# Interface edits in a nanobody designed against peptidyl-prolyl cis-trans isomerase C

Target, peptidyl-prolyl cis-trans isomerase C from Planctomycetota: MLRIQARHIQVSTPELANEVMTQWQQGASFDQLAQTYSECPTARQGGSLGEFGPGHMAPELEPVFIEGDIGSVYGPVATAHGYHLVEVTGRKDYP

Starting nanobody (VHH): QVQLQESGGGLVQPGGSLRLSCAASGFISKIGFGSWVRQAPGEGREWVSYIASFVPLIYYADSVKGRFTIARDNVKNTLYLLMDSLKSDDTAVYYCARYFLIPVGGKSHPVEIVWGQGTQVTVSS

Computed backbone of the complex, before any changes:
Amino acid sequence: MLRIQARHIQVSTPELANEVMTQWQQGASFDQLAQTYSECPTARQGGSLGEFGPGHMAPELEPVFIEGDIGSVYGPVATAHGYHLVEVTGRKDYP
Amino acid sequence: QVQLQESGGGLVQPGGSLRLSCAASGFISKIGFGSWVRQAPGEGREWVSYIASFVPLIYYADSVKGRFTIARDNVKNTLYLLMDSLKSDDTAVYYCARYFLIPVGGKSHPVEIVWGQGTQVTVSS
Repeated sequence: MLRIQARHIQVSTPELANEVMTQWQQGASFDQLAQTYSECPTARQGGSLGEFGPGHMAPELEPVFIEGDIGSVYGPVATAHGYHLVEVTGRKDYP
Repeated sequence: QVQLQESGGGLVQPGGSLRLSCAASGFISKIGFGSWVRQAPGEGREWVSYIASFVPLIYYADSVKGRFTIARDNVKNTLYLLMDSLKSDDTAVYYCARYFLIPVGGKSHPVEIVWGQGTQVTVSS
């Protein structure tokens, strides 16, 4: 059973998503960027999505959750809610 | 650029079967995460099934589990959805989507999503 821990930043435009990505690449902390820019309520917890299994989050993000490298930030990915930057922070397959 | 073309849709009676195909063309340097998405008129999109690129993981929505089978032919770069025991609720346009996690130097990675044009499945009611 696959369990995923991840965090995200949700913004309204791809241009802002790219600006946030640039700041992260330059060393800004992901949780501070989420608190500053994210429009999702998860911003208050640094963008944390907690722990979840496949099929429980927006399906456009599933390839990142399942196949993304831990510690890398992927995006922007468009969903019905906006543009997302996503980091998988943990992933483990429990027998 | 990769292009996707779905085929195999049509009109079918309840209880019937269809096989959808999604052929990829263009420059294909890697195999992406494959998925099938459907949309009925006036409704949101529903992810029906997906198959991971490199791990043995396949997902089915509860609404289709046990009736639909996703498969992939890496030689032909074709994704399939085998649909059995079709019901009127399965009526929708079916799209395939392929996702590519593109490594670009450092720890930030763009994501490219390629969609097909869709194929109509109609289960007579």

Numbering runs sequentially along each chain rather than following an antibody scheme, and residues belong to the binder unless labelled as the target's.

The site had two adjoining parts. A largely helical stretch, target Pro59 to Glu67, presented glutamates and nonpolar side chains to Phe33 of CDR1, framework Trp47, several CDR2 residues, and Tyr99 and Leu101 of CDR3. Further along CDR3, Lys107 and His109 paired with the target backbone around Val73 and Gly75. Lys107 also lay against target Trp24, Ser108 against target Met21 and Gln25, and Val111 against target Tyr74 and Val77.

All structures and outcomes were computed, and experiments might show different effects.

## 1. Pro110→Tyr

The Pro110→Tyr variant was predicted to bind far more strongly than the starting design and became the best design so far. In CDR3, proline had only grazed target Gly75, whereas tyrosine rested against target Pro76. The benefit may have come from removing proline itself, whose ring restricted the chain beside the backbone hydrogen bonds of His109.

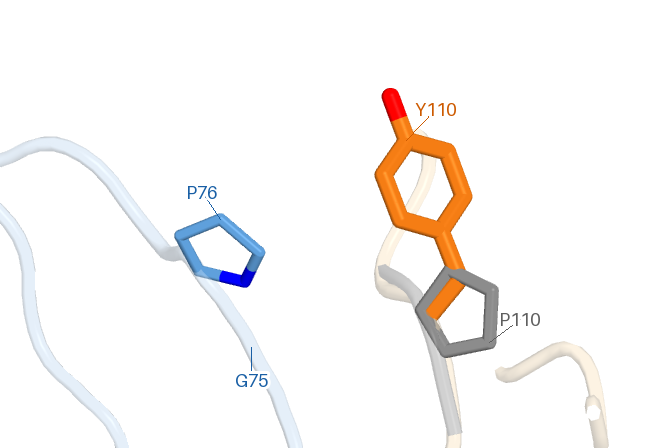
Pro110→Tyr near target Gly75 and Pro76, with the old side chain in gray, the new one in orange and target residues in blue. Only one of the repeated predictions is pictured each time, with dashes for its possible hydrogen bonds; the discussion ignores those that don't recur across predictions.

## 2. Ile31→Thr + Lys107→Tyr

Ile31→Thr + Lys107→Tyr gave a loss in predicted affinity and was not kept. Neither residue at CDR1 position 31 engaged the target steadily. Like lysine, Tyr107 lay against target Trp24 and Ser72 and bonded to the backbone of target Val73. The contacts therefore did not explain the loss.

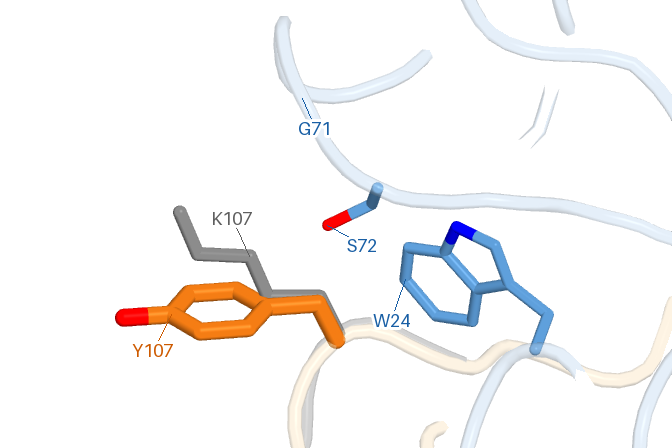
Lys107→Tyr beside target Trp24, Gly71 and Ser72.

## 3. Leu101→Gly

With Leu101→Gly present, the binder's modelled hold on the target loosened, so leucine stayed. Its side chain had reached from CDR3 to target Glu67 and Tyr74, and glycine made no lasting contact. Although Phe54 gained a backbone hydrogen bond to target Glu67, the lost packing, and perhaps a more flexible loop, apparently outweighed it.

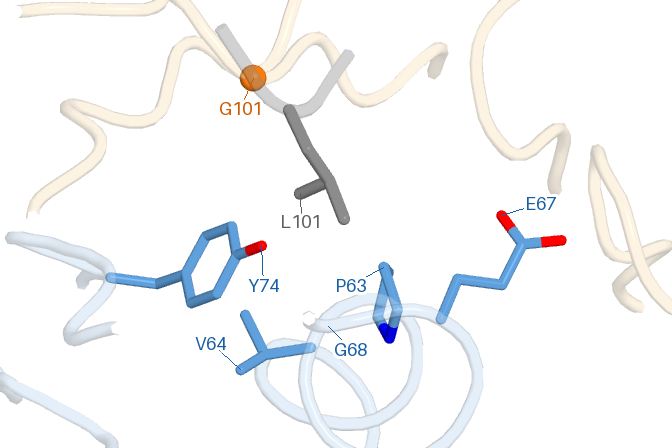
Leu101→Gly among target Pro63, Val64, Glu67 and Tyr74.

## 4. Val111→Asp

The Val111→Asp variant was predicted to bind far less strongly than the best design so far and was dropped. Valine had sat against target Tyr74 and Val77, but the variant could not be placed reliably on the target. A likely cause was the cost of stripping water from a charged carboxylate at a nonpolar patch.

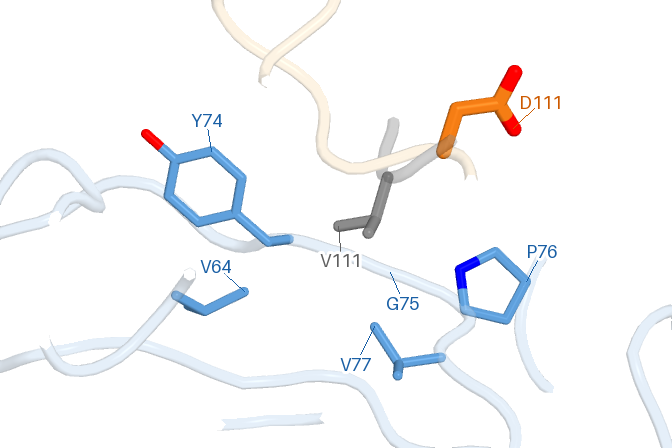
Val111→Asp with target Val64, Tyr74 and Val77.

## 5. Val111→Gln

Val111→Gln led to a loss in predicted affinity, and valine was retained. Glutamine still touched target Val77 and added a hydrogen bond to the backbone of target Glu60, but gave up target Tyr74. Trp47 also lost contact with target Glu60, and Tyr110 with target Pro76. Even an uncharged polar group seemed a poor substitute for compact hydrophobic packing here.

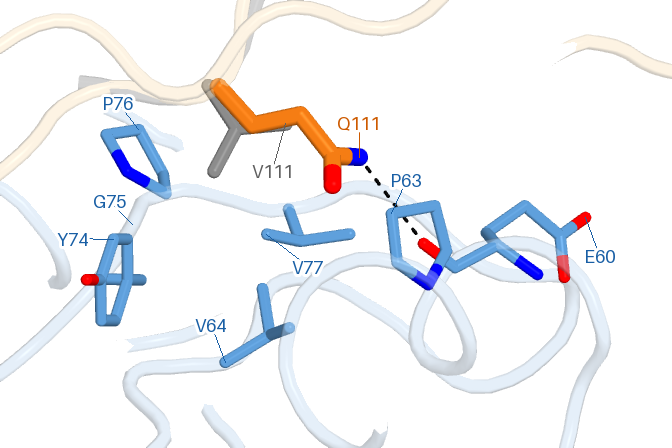
Val111→Gln near target Glu60, Tyr74 and Val77.

## 6. Phe33→Met

With Phe33→Met in place, the computed hold on the target stayed about the same, and the edit was not adopted. The CDR1 ring had spanned target Glu62, Pro63, Ile66 and Glu67, of which methionine kept Pro63 and Glu67. Neighbouring contacts rearranged, and new ones, such as Tyr59 with target Pro54 and Ile113 with target Glu60, may have offset the narrower coverage.

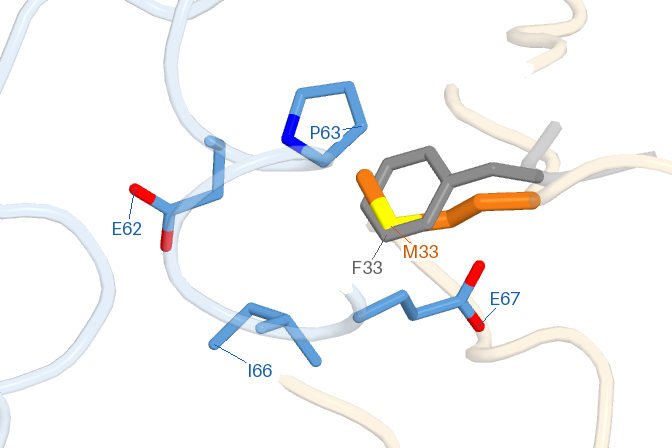
Phe33→Met facing target Glu62, Pro63, Ile66 and Glu67.

## 7. Tyr110→Phe

The Tyr110→Phe variant was predicted to bind about as strongly as the best design so far, which kept its tyrosine. Both rings rested on target Pro76, and Phe54 gained a backbone hydrogen bond to target Glu67. The tyrosine hydroxyl thus appeared dispensable.

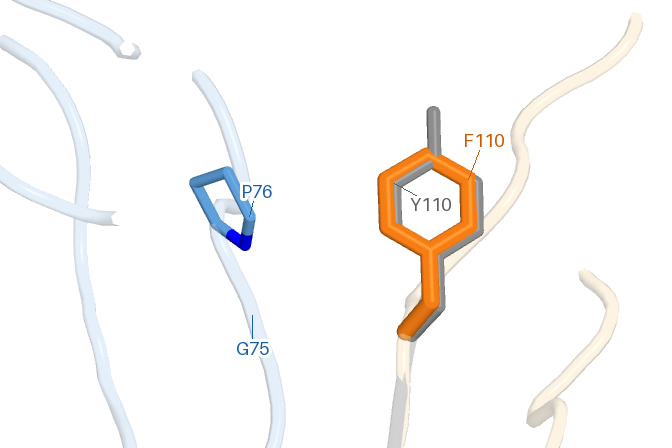
Tyr110→Phe beside target Gly75 and Pro76.

## 8. Phe33→Val + Tyr50→Met

Phe33→Val + Tyr50→Met lowered predicted affinity and was set aside. Val33 no longer reached target Glu62 or Ile66. In CDR2, Met50 touched both of these and target Pro63, but lacked tyrosine's hydrogen bond to target Glu62. Among other shifts, Arg45 formed a salt bridge with target Glu60. Removing both rings probably weakened the fit against the helix, although neither edit was tested alone.

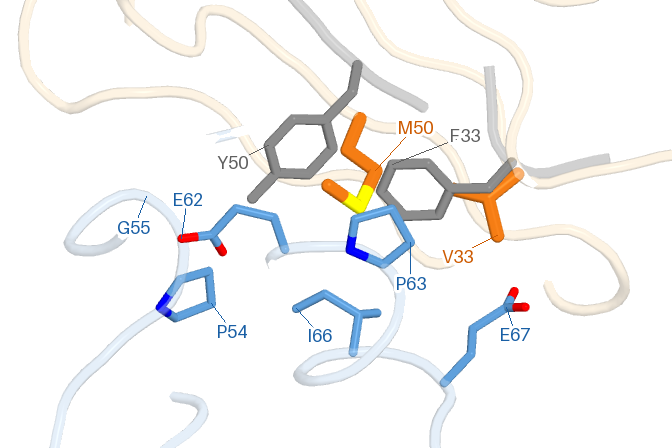
Phe33→Val + Tyr50→Met with target Glu62, Pro63, Ile66 and Glu67.

## 9. Leu101→Ile + His109→Pro

With Leu101→Ile + His109→Pro present, the modelled hold loosened greatly, and the pair was discarded. No dependable binding arrangement emerged. Leu101 had contacted target Glu67 and Tyr74, while His109 had paired with the backbone of target Val73 and Gly75. Proline lacks an amide hydrogen and plausibly broke that pairing, but the altered branching at position 101 could also have contributed.

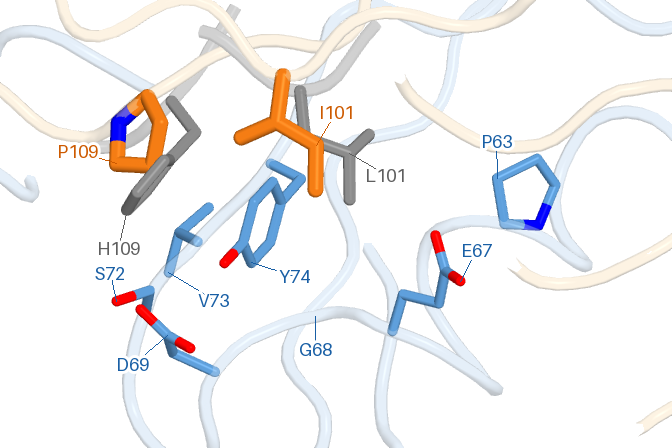
Leu101→Ile + His109→Pro with target Pro63, Glu67, Val73 and Tyr74.

## 10. Tyr99→His

The Tyr99→His variant was expected to bind about as strongly as the best design so far and was not carried forward. Either ring at this CDR3 position lay against target Pro63, suggesting that the contact did not specifically require tyrosine.

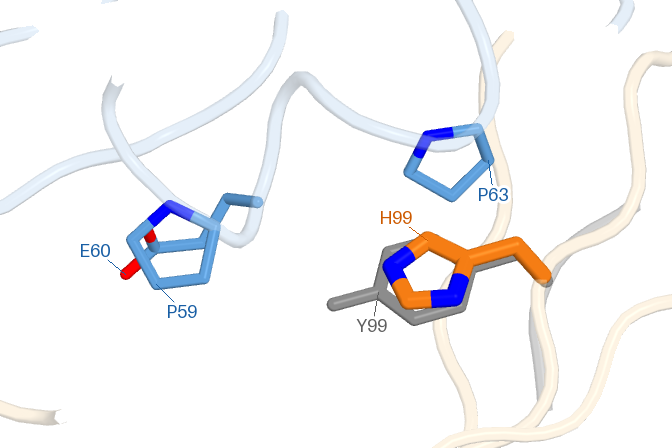
Tyr99→His near target Pro59, Glu60 and Pro63.

## 11. Leu57→Asn + Tyr59→Phe

Leu57→Asn + Tyr59→Phe left predicted affinity about level, and neither CDR2 edit was kept. Asn57 lost leucine's contact with target Ile66, while Phe59 exchanged target Gly55 for target Leu2, Pro54 and Ile66. Tyr50 also lost its hydrogen bond to target Glu62. The phenyl ring may have compensated by covering the nonpolar surface that leucine had vacated.

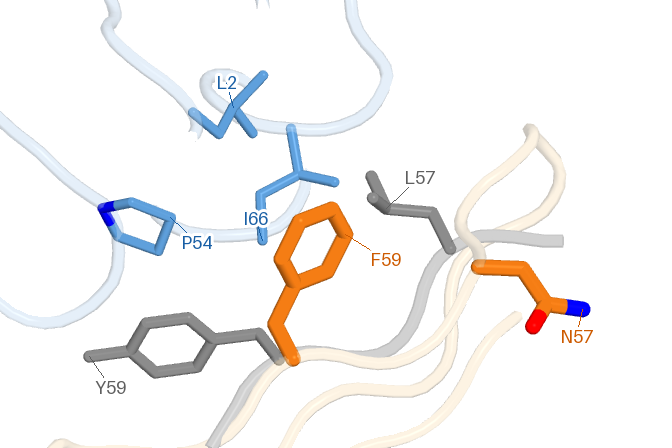
Leu57→Asn + Tyr59→Phe near target Leu2, Pro54 and Ile66, with the old binder superimposed on the new pose.

## 12. Tyr99→Ala + Lys107→Arg

With Tyr99→Ala + Lys107→Arg in place, the predicted hold tightened, making this the best design so far. Ala99 still touched target Pro63, and Arg107 preserved both the packing against target Trp24 and Ser72 and the backbone bond to target Val73. These unchanged contacts did not account for the gain. Arginine's flat, charged end often sits well against tryptophan, but either edit could have been responsible.

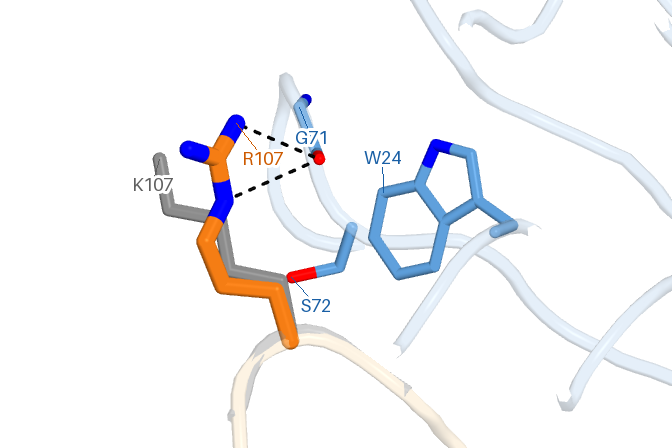
Lys107→Arg beside target Trp24, Gly71 and Ser72.

## 13. Tyr59→Arg + Arg107→Lys

The Tyr59→Arg + Arg107→Lys variant was predicted to bind less strongly than the best design so far and was dropped. Arg59 stayed against target Pro54 but lost target Gly55. Lys107 kept arginine's contacts and added a backbone hydrogen bond to target Ser72. The decline could have reflected the missing ring at position 59, the return to lysine at 107, or both.

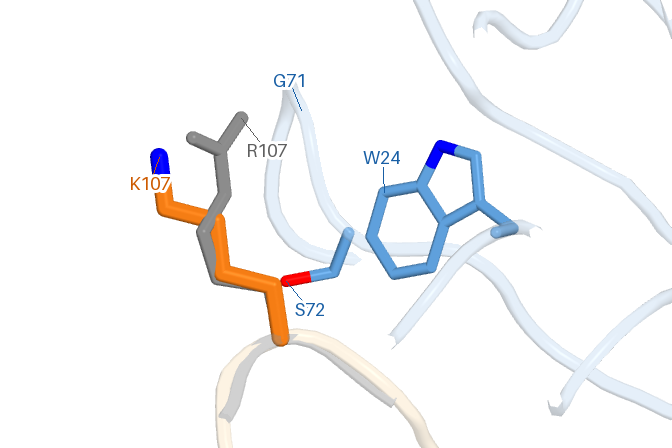
Arg107→Lys with target Trp24, Gly71 and Ser72.

## 14. Ser53→His + Tyr59→Phe

Ser53→His + Tyr59→Phe gave roughly equal predicted affinity and was not adopted. In CDR2, His53 retained the backbone hydrogen bond to target Glu67 but lost the one made by serine's hydroxyl. Phe59 lay against target Pro54 and Ile66, while Leu57 left target Ile66 and Trp47 picked up target Gly55. These exchanges apparently balanced out.

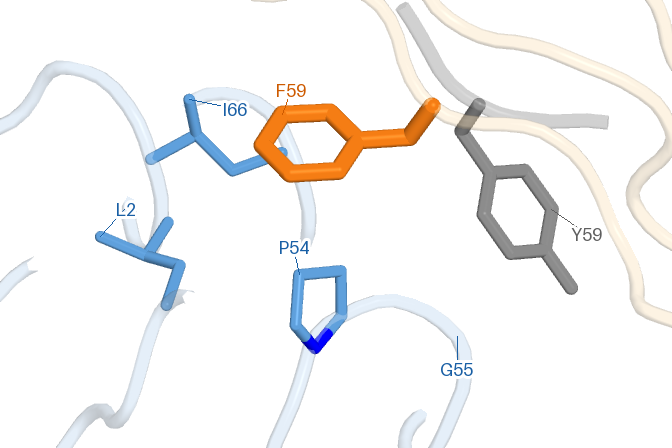
Tyr59→Phe among target Leu2, Pro54, Gly55 and Ile66.

## 15. Phe54→Lys + His109→Gly

With Phe54→Lys + His109→Gly present, the computed hold tightened, and both edits entered the best design so far. Phe54 in CDR2 had only brushed target Glu67, whereas lysine lay along it and made a backbone hydrogen bond to it. Gly109 gave up histidine's packing against target Tyr74 but remained paired with target Val73 and Gly75.

Among other changes, Arg107 gained a backbone hydrogen bond to target Trp24, Leu101 reached target Pro63, and Tyr110 left target Pro76. A positive charge may have suited the acidic surface, or glycine may have let CDR3 settle differently. The trial did not separate these possibilities.

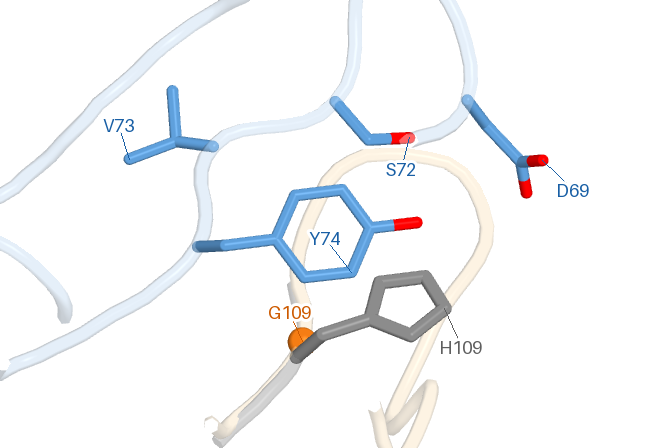
His109→Gly near target Ser72, Val73 and Tyr74.

## 16. Leu57→Gly + Leu101→Gly

The Leu57→Gly + Leu101→Gly variant was predicted to bind far less strongly than the best design so far, so both leucines stayed. Leu57 had covered target Pro54 and Ile66, and Leu101 had covered target Pro63, Val64, Glu67 and Tyr74. Neither glycine maintained contact, the binder shifted, and Val111 parted from target Val77. A new salt bridge between Lys54 and target Asp69 apparently could not replace so much hydrophobic packing.

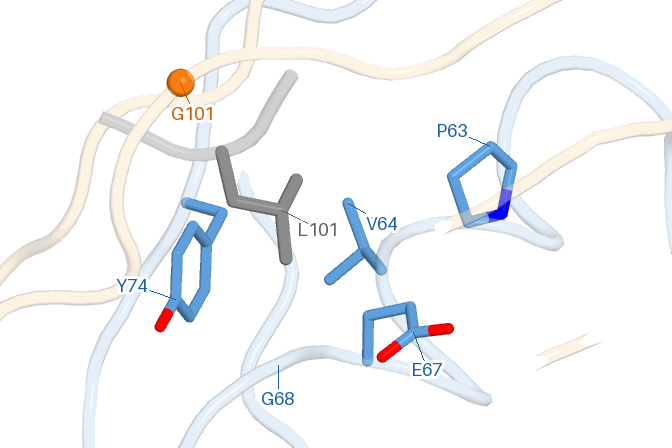
Leu101→Gly with target Pro63, Val64, Glu67 and Tyr74.

## 17. Tyr110→His

Tyr110→His left predicted affinity essentially unchanged, and tyrosine was retained. Both side chains merely skimmed target Tyr74 and Gly75. Together with trial 7, this suggested that the gain in trial 1 owed more to replacing proline than to any particular ring, although only aromatic replacements were tried.

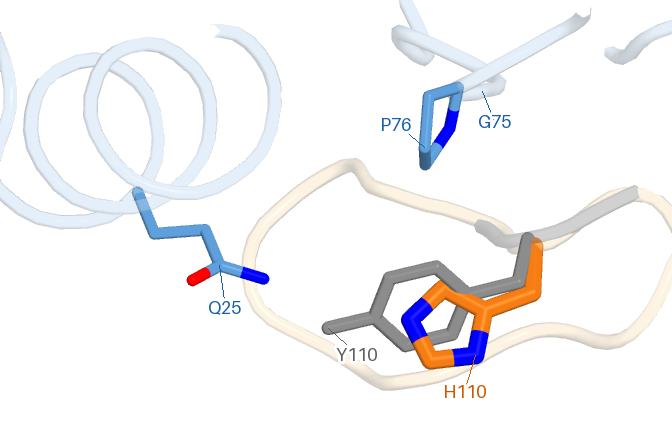
Tyr110→His near target Gln25, Gly75 and Pro76.

## 18. Lys54→Arg + Val111→Tyr

With Lys54→Arg + Val111→Tyr in place, the modelled hold loosened, and the pair was not kept. Arg54 added a hydrogen bond to the backbone of target Glu67 and a salt bridge with target Asp69. Tyr111 bonded to the backbone of target Glu60 and touched target Pro63, Val64, Gly75 and Val77, but lost target Tyr74. Meanwhile, Tyr50 left target Ile66 and Leu101 left target Pro63. The bulky ring may have disturbed neighbouring packing, though its effect was not isolated.

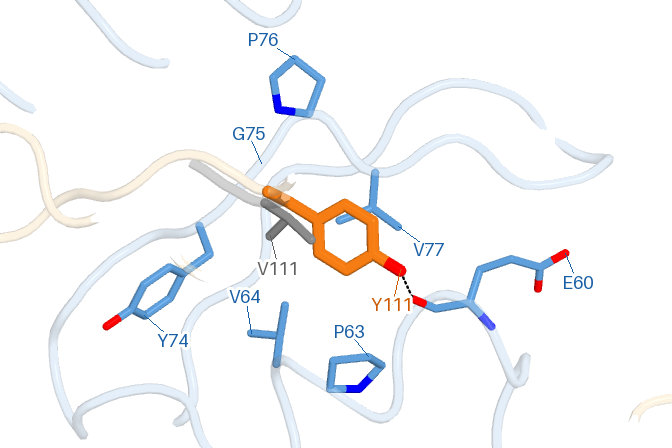
Val111→Tyr among target Glu60, Pro63, Val64, Tyr74 and Val77.

## The final design and what the predictions favored

The overall best design came from trial 15 and carried Phe54→Lys + Tyr99→Ala + Lys107→Arg + His109→Gly + Pro110→Tyr. It was predicted to bind far more strongly than the start, with a confidently modelled interface.

Final sequence: QVQLQESGGGLVQPGGSLRLSCAASGFISKIGFGSWVRQAPGEGREWVSYIASKVPLIYYADSVKGRFTIARDNVKNTLYLLMDSLKSDDTAVYYCARAFLIPVGGRSGYVEIVWGQGTQVTVSS

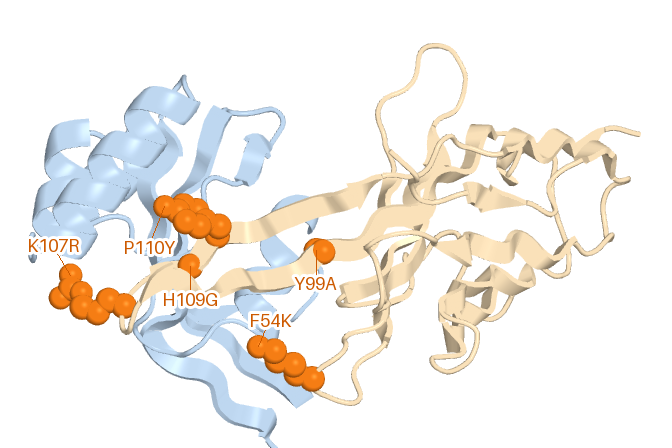
The final complex, with the target in pale blue, the binder in pale orange and side chains that differ from the start as orange spheres.

The predictions favored aliphatic side chains around target Tyr74: leucine at 101 and a compact valine at 111. They also favored CDR3 backbone pairing with target Val73 and Gly75 through positions 107 and 109. Arginine at 107, against target Trp24, and glycine at 109 each arrived in a beneficial pair of edits. At 110, phenylalanine or histidine served about as well as tyrosine.

Along the target helix, the favored design used Phe33, Trp47 and Tyr50 for packing, with Tyr50 hydrogen-bonded to target Glu62, and Ser53 and Lys54 to target Glu67. Methionine was tolerated at 33, and position 99 did not need a large ring. Target Ile66 could apparently be covered by either Leu57 or Phe59.

The predictions argued against proline at 110 and probably 109, glycine at 101, removal of the rings at 33 and 50 together, and charged, polar or possibly bulky residues at 111. Added hydrogen bonds and salt bridges did not rescue predicted affinity in variants that had lost the packing of position 101 or 111 against target Tyr74.